Student: The target is a bacterial UPF0033 domain-containing protein: MSAIVDATGLSCPQPVILTMNEIKKVGRGEITVLVDTVTSKENVSRAAIAQGWTLKSVEEEGETFRITITKS

The starting binder is an antibody Fv: VH: EVQLVQSGAEVKKPGASVKVSCKASGYSFKVGKIHWVRQAPGQGLEWIGGITLIIGLAHYRRKFQGRVTMTADTSTSTVYMELSSLRSEDTAVYYCTRHRRKDDAVTLRYWGQGTLVTVSS VL: DVQVTQSPSSLSASVGDRVTITCRSSQSIDVDDGVSMLSWYLHKPGKAPQLLIYGASTRASGVPDRFSGSGSGTDFTLTISSLQPEDFATYYCLQSQLYPLTFGQGTKVEIK

Here is the predicted structure of the unmutated complex.
């Protein structure tokens, strides 16, 4: 159902770029973004909010962050 | 200390499949990503794909899409790479490797010992 | 996809020589922190590849001081300041800015 952006293993700005590309591609709905640094977590979250998406959750599993963003 | 131990050499016929295992120890298995790299005789190193361990999601280099499957078994701390429809050009040493997230640089720091797969009639 | 090209494909040198290998990417592989996502590996037959340099210029733990890396953007260099008998190997660069990860084609260093 929701789209997944696996940006693990990548350094900024690539996680943000991939997230922005998926936002542009789907336009609305739910996107789950995986990143593995605090910096990427913060930058992806900030970029999504700037694009009018809602930060639904950020969950940490091990060293991986799972960011869920939505837009109706 | 991080160790990656791979399964033994395989001899296969064209058209068959091979499944190579990579058992990890010395760190939390669920963290990060395992990559597979191969080297055919007389050729350079070639990245095949990688699997993100926490979710079991894999992505592959386009040329292998449809022939390769990477899976993980967290209960045994083991990653598998299966390559199907084998051709003679798939003869190679296959390595599993783990990147290290340090200073925001992705590096392939830890390597398995390699698994020779020979495809011959 | 980001392509990386190494030069030369092979070289012959004597123990003690300064050796330089170059790697060029088809696009910039720099990231926000001013780091270039380029690493260098040494590979000998029958052994796993060994990480030498990451982030274009940072020497990995346990790697001798004679190995150094430089460059940014699209152009990168690995230098061996004084070649030793154990440096007899094939060297690869790897870009890791984007998937797919892509290796250079390799540079075989032979001792005269």
């Amino acid at each position: 159902m929701s789209a997944i952006v696996d940006a693990t293993g990548l350094s900024c700005p690539q996680p943000v770029i991939l997230t922005m590309n998926e936002i542009k591609k789907v336009g609305r709905g739910e996107i789950t973004v995986l990143v593995d640094t605090v910096t990427s977590k913060e930058n992806v979250s900030r970029a999504a909010i700037a694009q009018g998406w809602t930060l639904k959750s950020v969950e940490e599993e091990g060293e991986t962050f799972r960011i869920t963003i939505t837009k109706s | 200390e991080v160790q990656l131990v791979q399964s033994g050499a395989e001899v296969k016929k064209p058209g068959a499949s091979v499944k190579v295992s990579c058992k990890a120890s010395g760190y939390s298995f669920k963290v990060g990503k395992i990559h597979w790299v191969r080297q055919a005789p007389g050729q350079g190193l070639e990245w095949i794909g990688g699997i993100t361990l926490i979710i079991g999601l894999a992505h592959y280099r386009r040329k292998f899409q449809g022939r390769v499957t990477m899976t993980a078994d967290t209960s045994t701390s083991t990653v598998y790479m299966e390559l199907s429809s084998l051709r003679s050009e798939d003869t190679a040493v296959y390595y599993c490797t783990r990147h290290r997230r340090k200073d925001d640089a992705v590096t392939l720091r830890y390597w398995g010992q390699g698994t020779l797969v020979t495809v011959s009639s | 996809d980001v392509q990386v090209t190494q030069s030369p494909s092979s070289l012959s040198a004597s123990v003690g020589d300064r050796v330089t290998i170059t790697c060029r990417s088809s696009q910039s592989i720099d990231v926000d922190d001013g780091v270039s996502m380029l690493s260098w590996y040494l590979h000998k037959p029958g052994k796993a590849p060994q990480l030498l340099i990451y982030g274009a210029s940072t020497r990995a733990s346990g790697v001798p001081d004679r190995f150094s890396g430089s460059g940014s953007g699209t152009d990168f260099t690995l230098t061996i300041s004084s070649l030793q008998p154990e440096d007899f190997a094939t060297y690869y660069c790897l870009q890791s800015q984007l998937y797919p990860l892509t290796f250079g084609q390799g540079t075989k260093v032979e001792i005269k």

Where do they meet?

Tutor: The site includes the target's loop from Thr8 to Cys12, helical Pro13 and Gln14, strand residues Ile4 and Leu34, and acidic Asp6, Asp36, Glu61 and Glu63. Numbering is sequential along each chain. None of these antibodies has been made or tested; structures and outcomes alike are predictions.

Student: Would heavy-chain Thr52→Arg be preferred over the start?

Tutor: No, predicted binding is far worse. This CDR-H2 threonine hydrogen-bonds to target Asp6 and Thr8, whereas arginine yields no reliable bound structure. It is probably too long, despite the acid nearby.

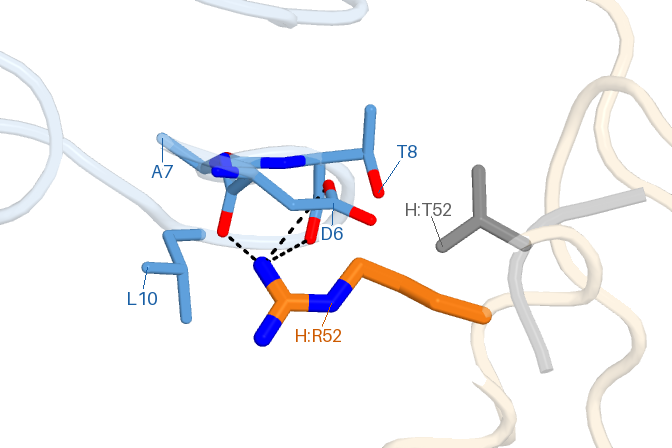
Heavy-chain Thr52→Arg near target Asp6 and Thr8, with the old side chain gray, the new one orange and target residues blue. Only one of the repeated predictions is pictured each time, with dashes for its possible hydrogen bonds; the text follows the consensus of the predictions, so the two can differ.

Student: What's light-chain Gln97→Tyr likely to do to binding?

Tutor: Likely nothing, so the start stays. In CDR-L3, glutamine grazes target Leu10 and Gln14. Tyrosine packs against Gln14 and hydrogen-bonds to it, without evident benefit at this step.

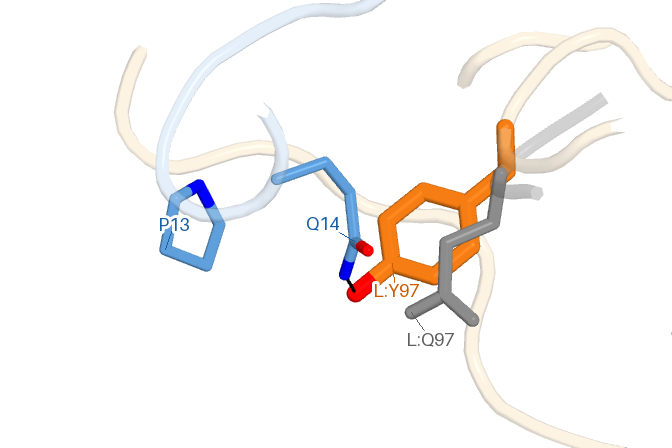
Light-chain Gln97→Tyr near target Pro13 and Gln14.

Student: Does light-chain Asp32→Phe loosen the hold?

Tutor: No, the predicted hold is about the same, and aspartate stays. Either residue in this CDR-L1 position rests against target Cys12 and Pro13. The hydrogen bond to Cys12 joins two backbones, which may explain the tolerance.

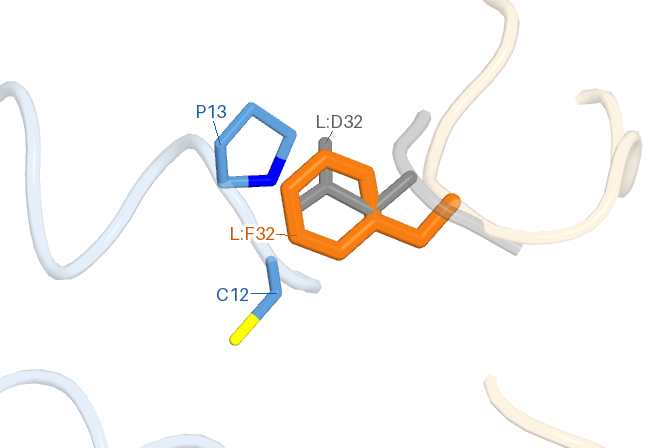
Light-chain Asp32→Phe beside target Cys12 and Pro13.

Student: What's the effect of light-chain Leu98→Thr?

Tutor: Neutral, as modelled, so leucine stays. It packs against target Gln14 from CDR-L3, while threonine only brushes Leu10 and Gln14. That packing seems to contribute little.

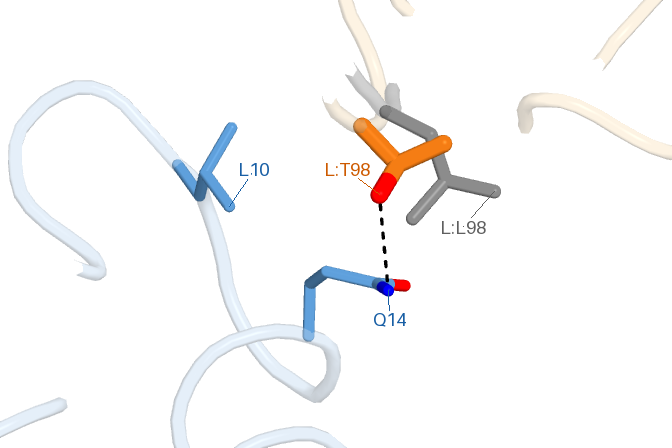
Light-chain Leu98→Thr near target Leu10 and Gln14.

Student: Would light-chain Val31→Ser be preferred over the start?

Tutor: Yes, it is predicted to bind better and becomes the best design so far. Valine in CDR-L1 packs against target Ser11; serine just skims Ser11 and Cys12. Hydrogen bonds appear from heavy-chain His99 to target Asp36 and from light-chain Gln97 to the target's Cys12 backbone, though heavy-chain Val106 loses its packing. A smaller residue may let the target loop settle better.

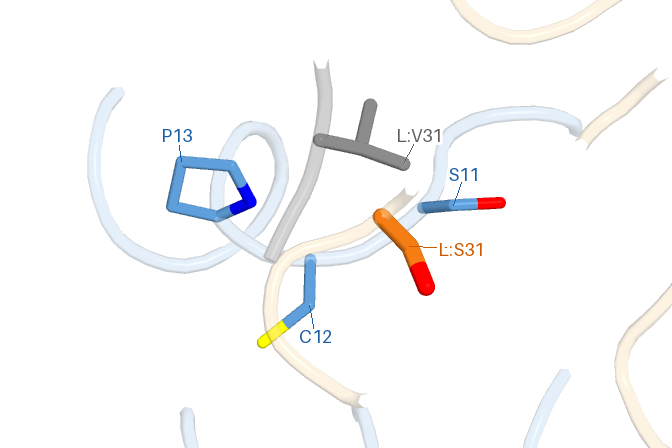
Light-chain Val31→Ser beside target Ser11, Cys12 and Pro13.

Student: What's heavy-chain His99→Asn likely to do?

Tutor: Likely diminish binding. The CDR-H3 histidine lies against target Gly9 and hydrogen-bonds to Asp36. Asparagine keeps no lasting contact, perhaps because it falls short.

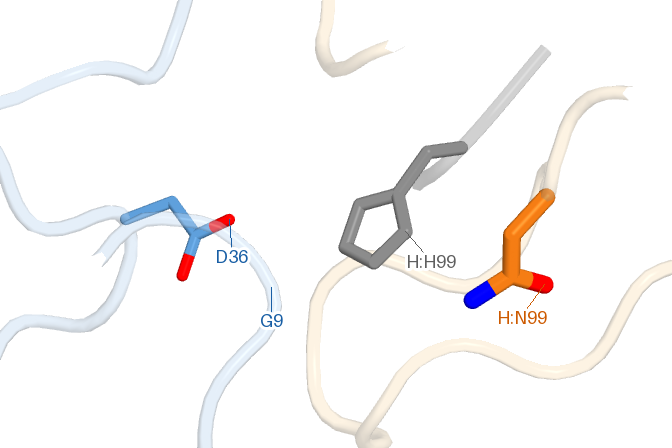
Heavy-chain His99→Asn near target Gly9 and Asp36.

Student: Does heavy-chain Arg101→Ser reduce the hold?

Tutor: Yes, the predicted hold drops sharply. This CDR-H3 arginine forms a salt bridge with target Asp36 and hydrogen-bonds to Ser11 and the Gly9 and Leu10 backbones. Serine lacks that reach and charge, and no dependable complex emerges.

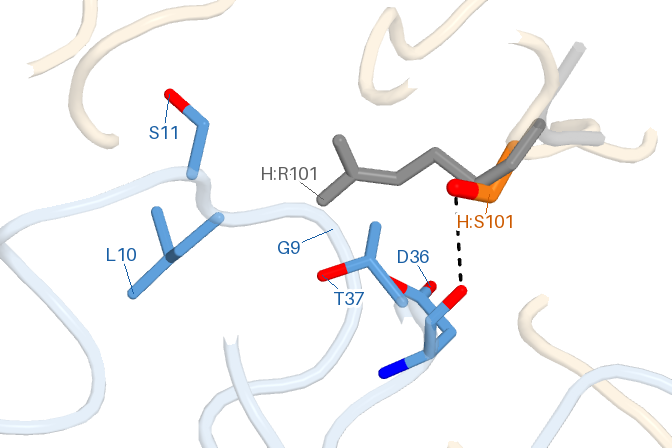
Heavy-chain Arg101→Ser among target Gly9, Leu10, Ser11 and Asp36.

Student: And the effect of heavy-chain Val106→Gln?

Tutor: Negative, by prediction. Valine in CDR-H3 only grazes target Gly9. Glutamine packs against it, but heavy-chain His99 loses its contacts with target Gly9 and Asp36, suggesting that the longer side chain displaces a useful neighbor.

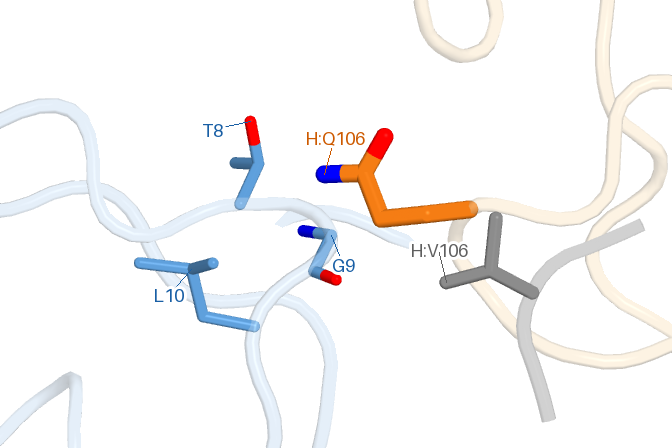
Heavy-chain Val106→Gln near target Thr8, Gly9 and Leu10, with the old binder overlaid on the new pose.

Student: Would heavy-chain Ile54→Tyr with heavy-chain Arg101→Lys beat the best design so far?

Tutor: No, the pair is predicted to bind far worse. The isoleucine, in CDR-H2, packs against target Glu61, and the variant cannot be placed reliably. Lysine keeps arginine's charge but may miss its hydrogen-bond network, or tyrosine may be too bulky. This step cannot separate the two.

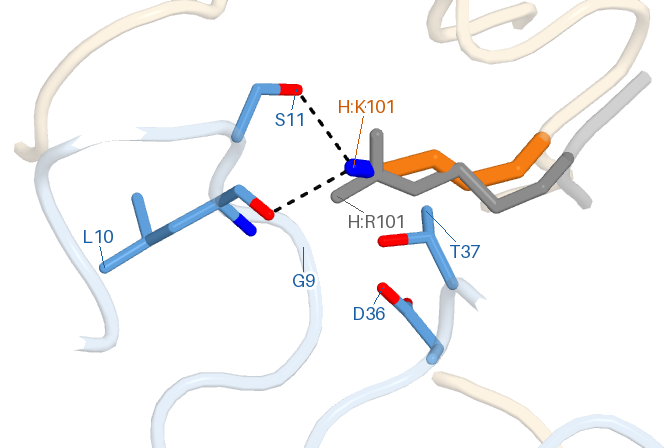
Heavy-chain Arg101→Lys among target Gly9, Leu10, Ser11 and Asp36.

Student: What's light-chain Asp33→Ser likely to do?

Tutor: Likely nothing, and it is not kept. The CDR-L1 aspartate scarcely reaches target Cys12 and Thr39, and serine makes no stable contact, so there seems little to lose.

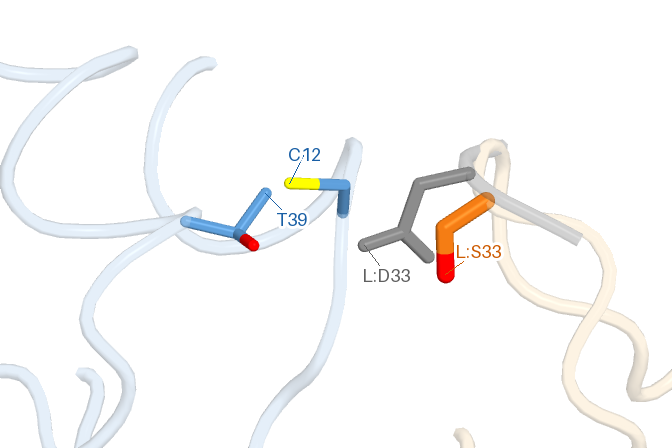
Light-chain Asp33→Ser near target Cys12 and Thr39.

Student: Do heavy-chain Ile54→Leu and light-chain Ser96→Gly together weaken the hold?

Tutor: Yes, the computed hold is reduced. Leucine packs against target Glu61 as isoleucine does, and glycine in CDR-L3 grazes target Gly9 as serine does. Packing shifts elsewhere, with heavy-chain Asp104 leaving target Thr37, but the contacts neither clearly explain the loss nor single out a swap.

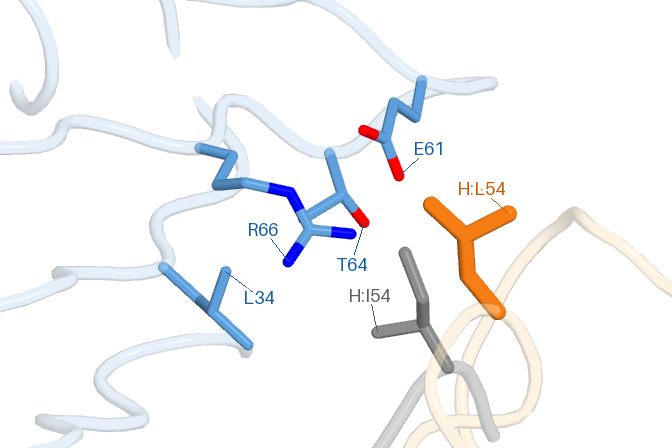
Heavy-chain Ile54→Leu near target Leu34, Glu61, Thr64 and Arg66.

Student: What does light-chain Gln97→Tyr do with light-chain Ser31 in place?

Tutor: Positive, as predicted, making this the best design so far. Glutamine's hydrogen bond to the target's Cys12 backbone gives way to light contact with Leu10, Pro13 and Gln14, while heavy-chain Ile54 gains packing against target Thr64. That hardly explains the gain, but the earlier neutral result suggests that this swap depends on its surroundings.

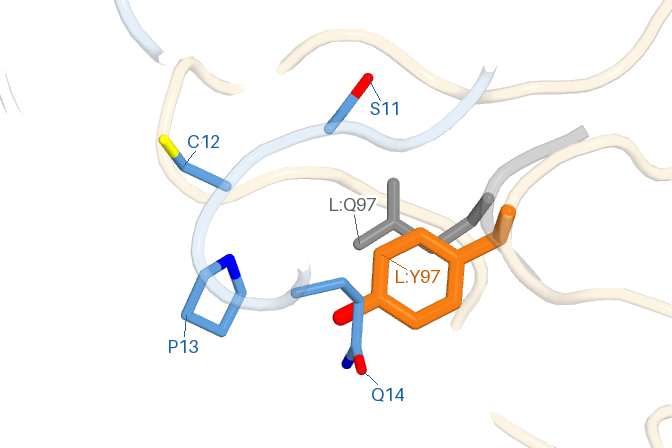
Light-chain Gln97→Tyr near target Cys12, Pro13 and Gln14.

Student: Would light-chain Ser31→Glu be preferred over that design?

Tutor: No, expected binding is far worse. Glutamate packs against target Ser11, which serine only skims. It may crowd the loop, and its charge may suit this acidic site poorly.

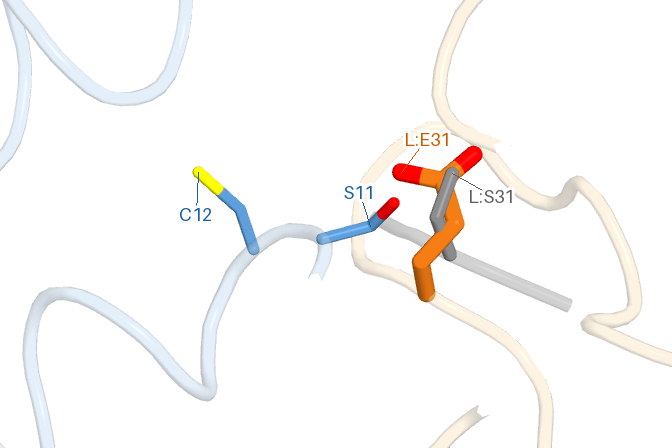
Light-chain Ser31→Glu beside target Ser11 and Cys12.

Student: What's light-chain Ser31→Tyr likely to do?

Tutor: Likely diminish binding greatly. Serine sits lightly by target Ser11 and Cys12, while tyrosine gives no trustworthy complex. Valine, glutamate and tyrosine all trail serine, which points to limited room.

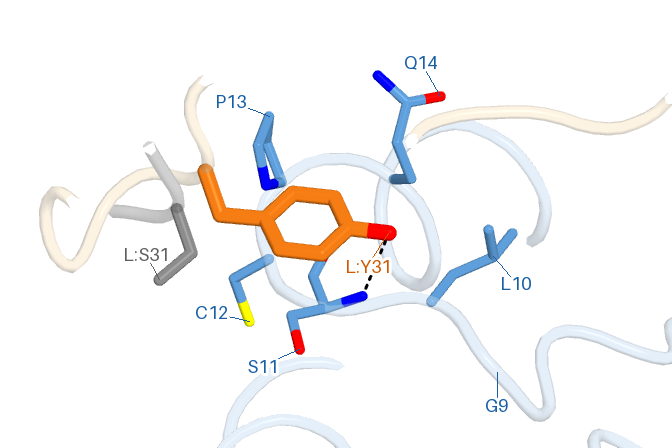
Light-chain Ser31→Tyr beside the target stretch from Gly9 to Gln14.

Student: Do heavy-chain Val31→Ser and heavy-chain Asp103→Gly together reduce the hold?

Tutor: No, the predicted hold becomes firmer, and both carry forward. In CDR-H1, valine packs against target Glu61 and Gly62; serine keeps the Glu61 packing and hydrogen-bonds to its backbone. In CDR-H3, aspartate has no lasting contact, while glycine brushes target Thr37. The new bond could help, as could removing a negative charge near an acidic surface, but neither swap is isolated.

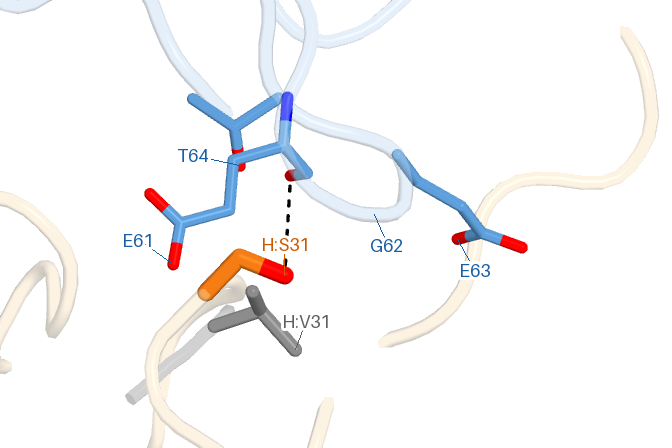
Heavy-chain Val31→Ser beside target Glu61, Gly62 and Glu63.

Student: What's the effect of heavy-chain His99→Arg?

Tutor: Negative, and strongly so in the prediction. Arginine replaces histidine's hydrogen bond to target Asp36 with salt bridges to Asp36 and Glu63. However, heavy-chain Arg100 loses its own bridge to target Glu63, and heavy-chain Arg101 loses contacts with target Gly9 and Leu10. The newcomer seems to compete with its neighbors.

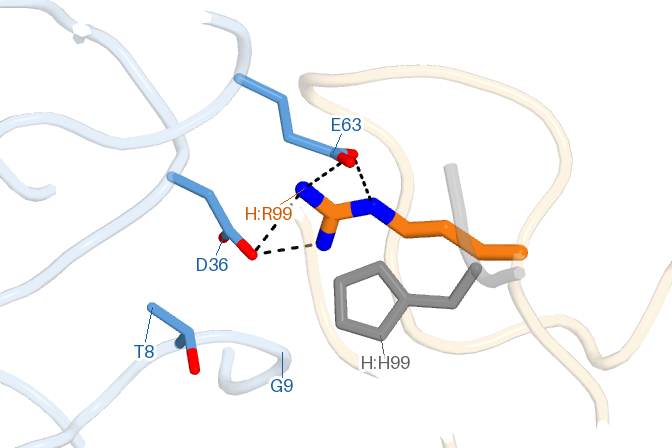
Heavy-chain His99→Arg near target Gly9, Asp36 and Glu63.

Student: Which design is best overall?

Tutor: The one carrying light-chain Val31→Ser and Gln97→Tyr with heavy-chain Val31→Ser and Asp103→Gly. It is predicted to bind far better than the start, with a confidently modelled interface: VH: EVQLVQSGAEVKKPGASVKVSCKASGYSFKSGKIHWVRQAPGQGLEWIGGITLIIGLAHYRRKFQGRVTMTADTSTSTVYMELSSLRSEDTAVYYCTRHRRKGDAVTLRYWGQGTLVTVSS VL: DVQVTQSPSSLSASVGDRVTITCRSSQSIDSDDGVSMLSWYLHKPGKAPQLLIYGASTRASGVPDRFSGSGSGTDFTLTISSLQPEDFATYYCLQSYLYPLTFGQGTKVEIK

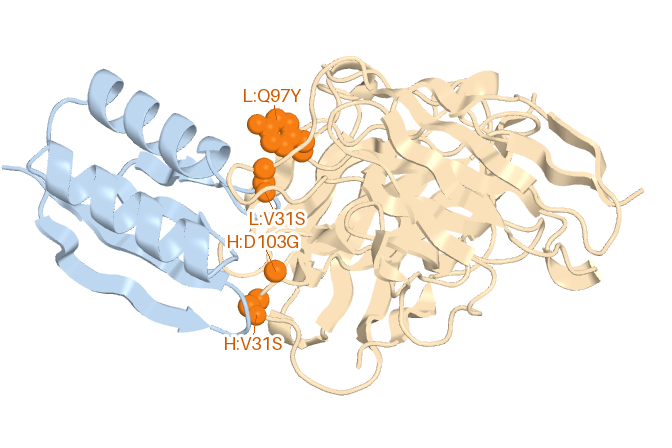
The final complex, with the target pale blue, the binder pale orange and side chains that differ from the start as orange spheres.

Student: What does this target want from a binder?

Tutor: The predictions favor a closely fitted polar core. Heavy-chain Arg101 spans target Asp36 and the loop around Ser11, heavy-chain His99 also bonds to target Asp36, and heavy-chain Thr52 and Lys33 meet target Asp6 and Thr8. Alongside, heavy-chain Ile54 and Ile55 supply nonpolar packing.

They also favor a small serine at light-chain 31 and, with it, light-chain Tyr97, which hydrogen-bonds to target Gln14 in the final model. Heavy-chain Ser31 and Gly103 are favored as a pair. Light-chain 32, 33 and 98 each tolerate the one swap tried.

They argue against replacing heavy-chain Arg101 or His99, and against long or bulky side chains at light-chain 31 or heavy-chain 52 and 106. Even on this acidic surface, avoid adding an arginine where it would disturb existing bonds.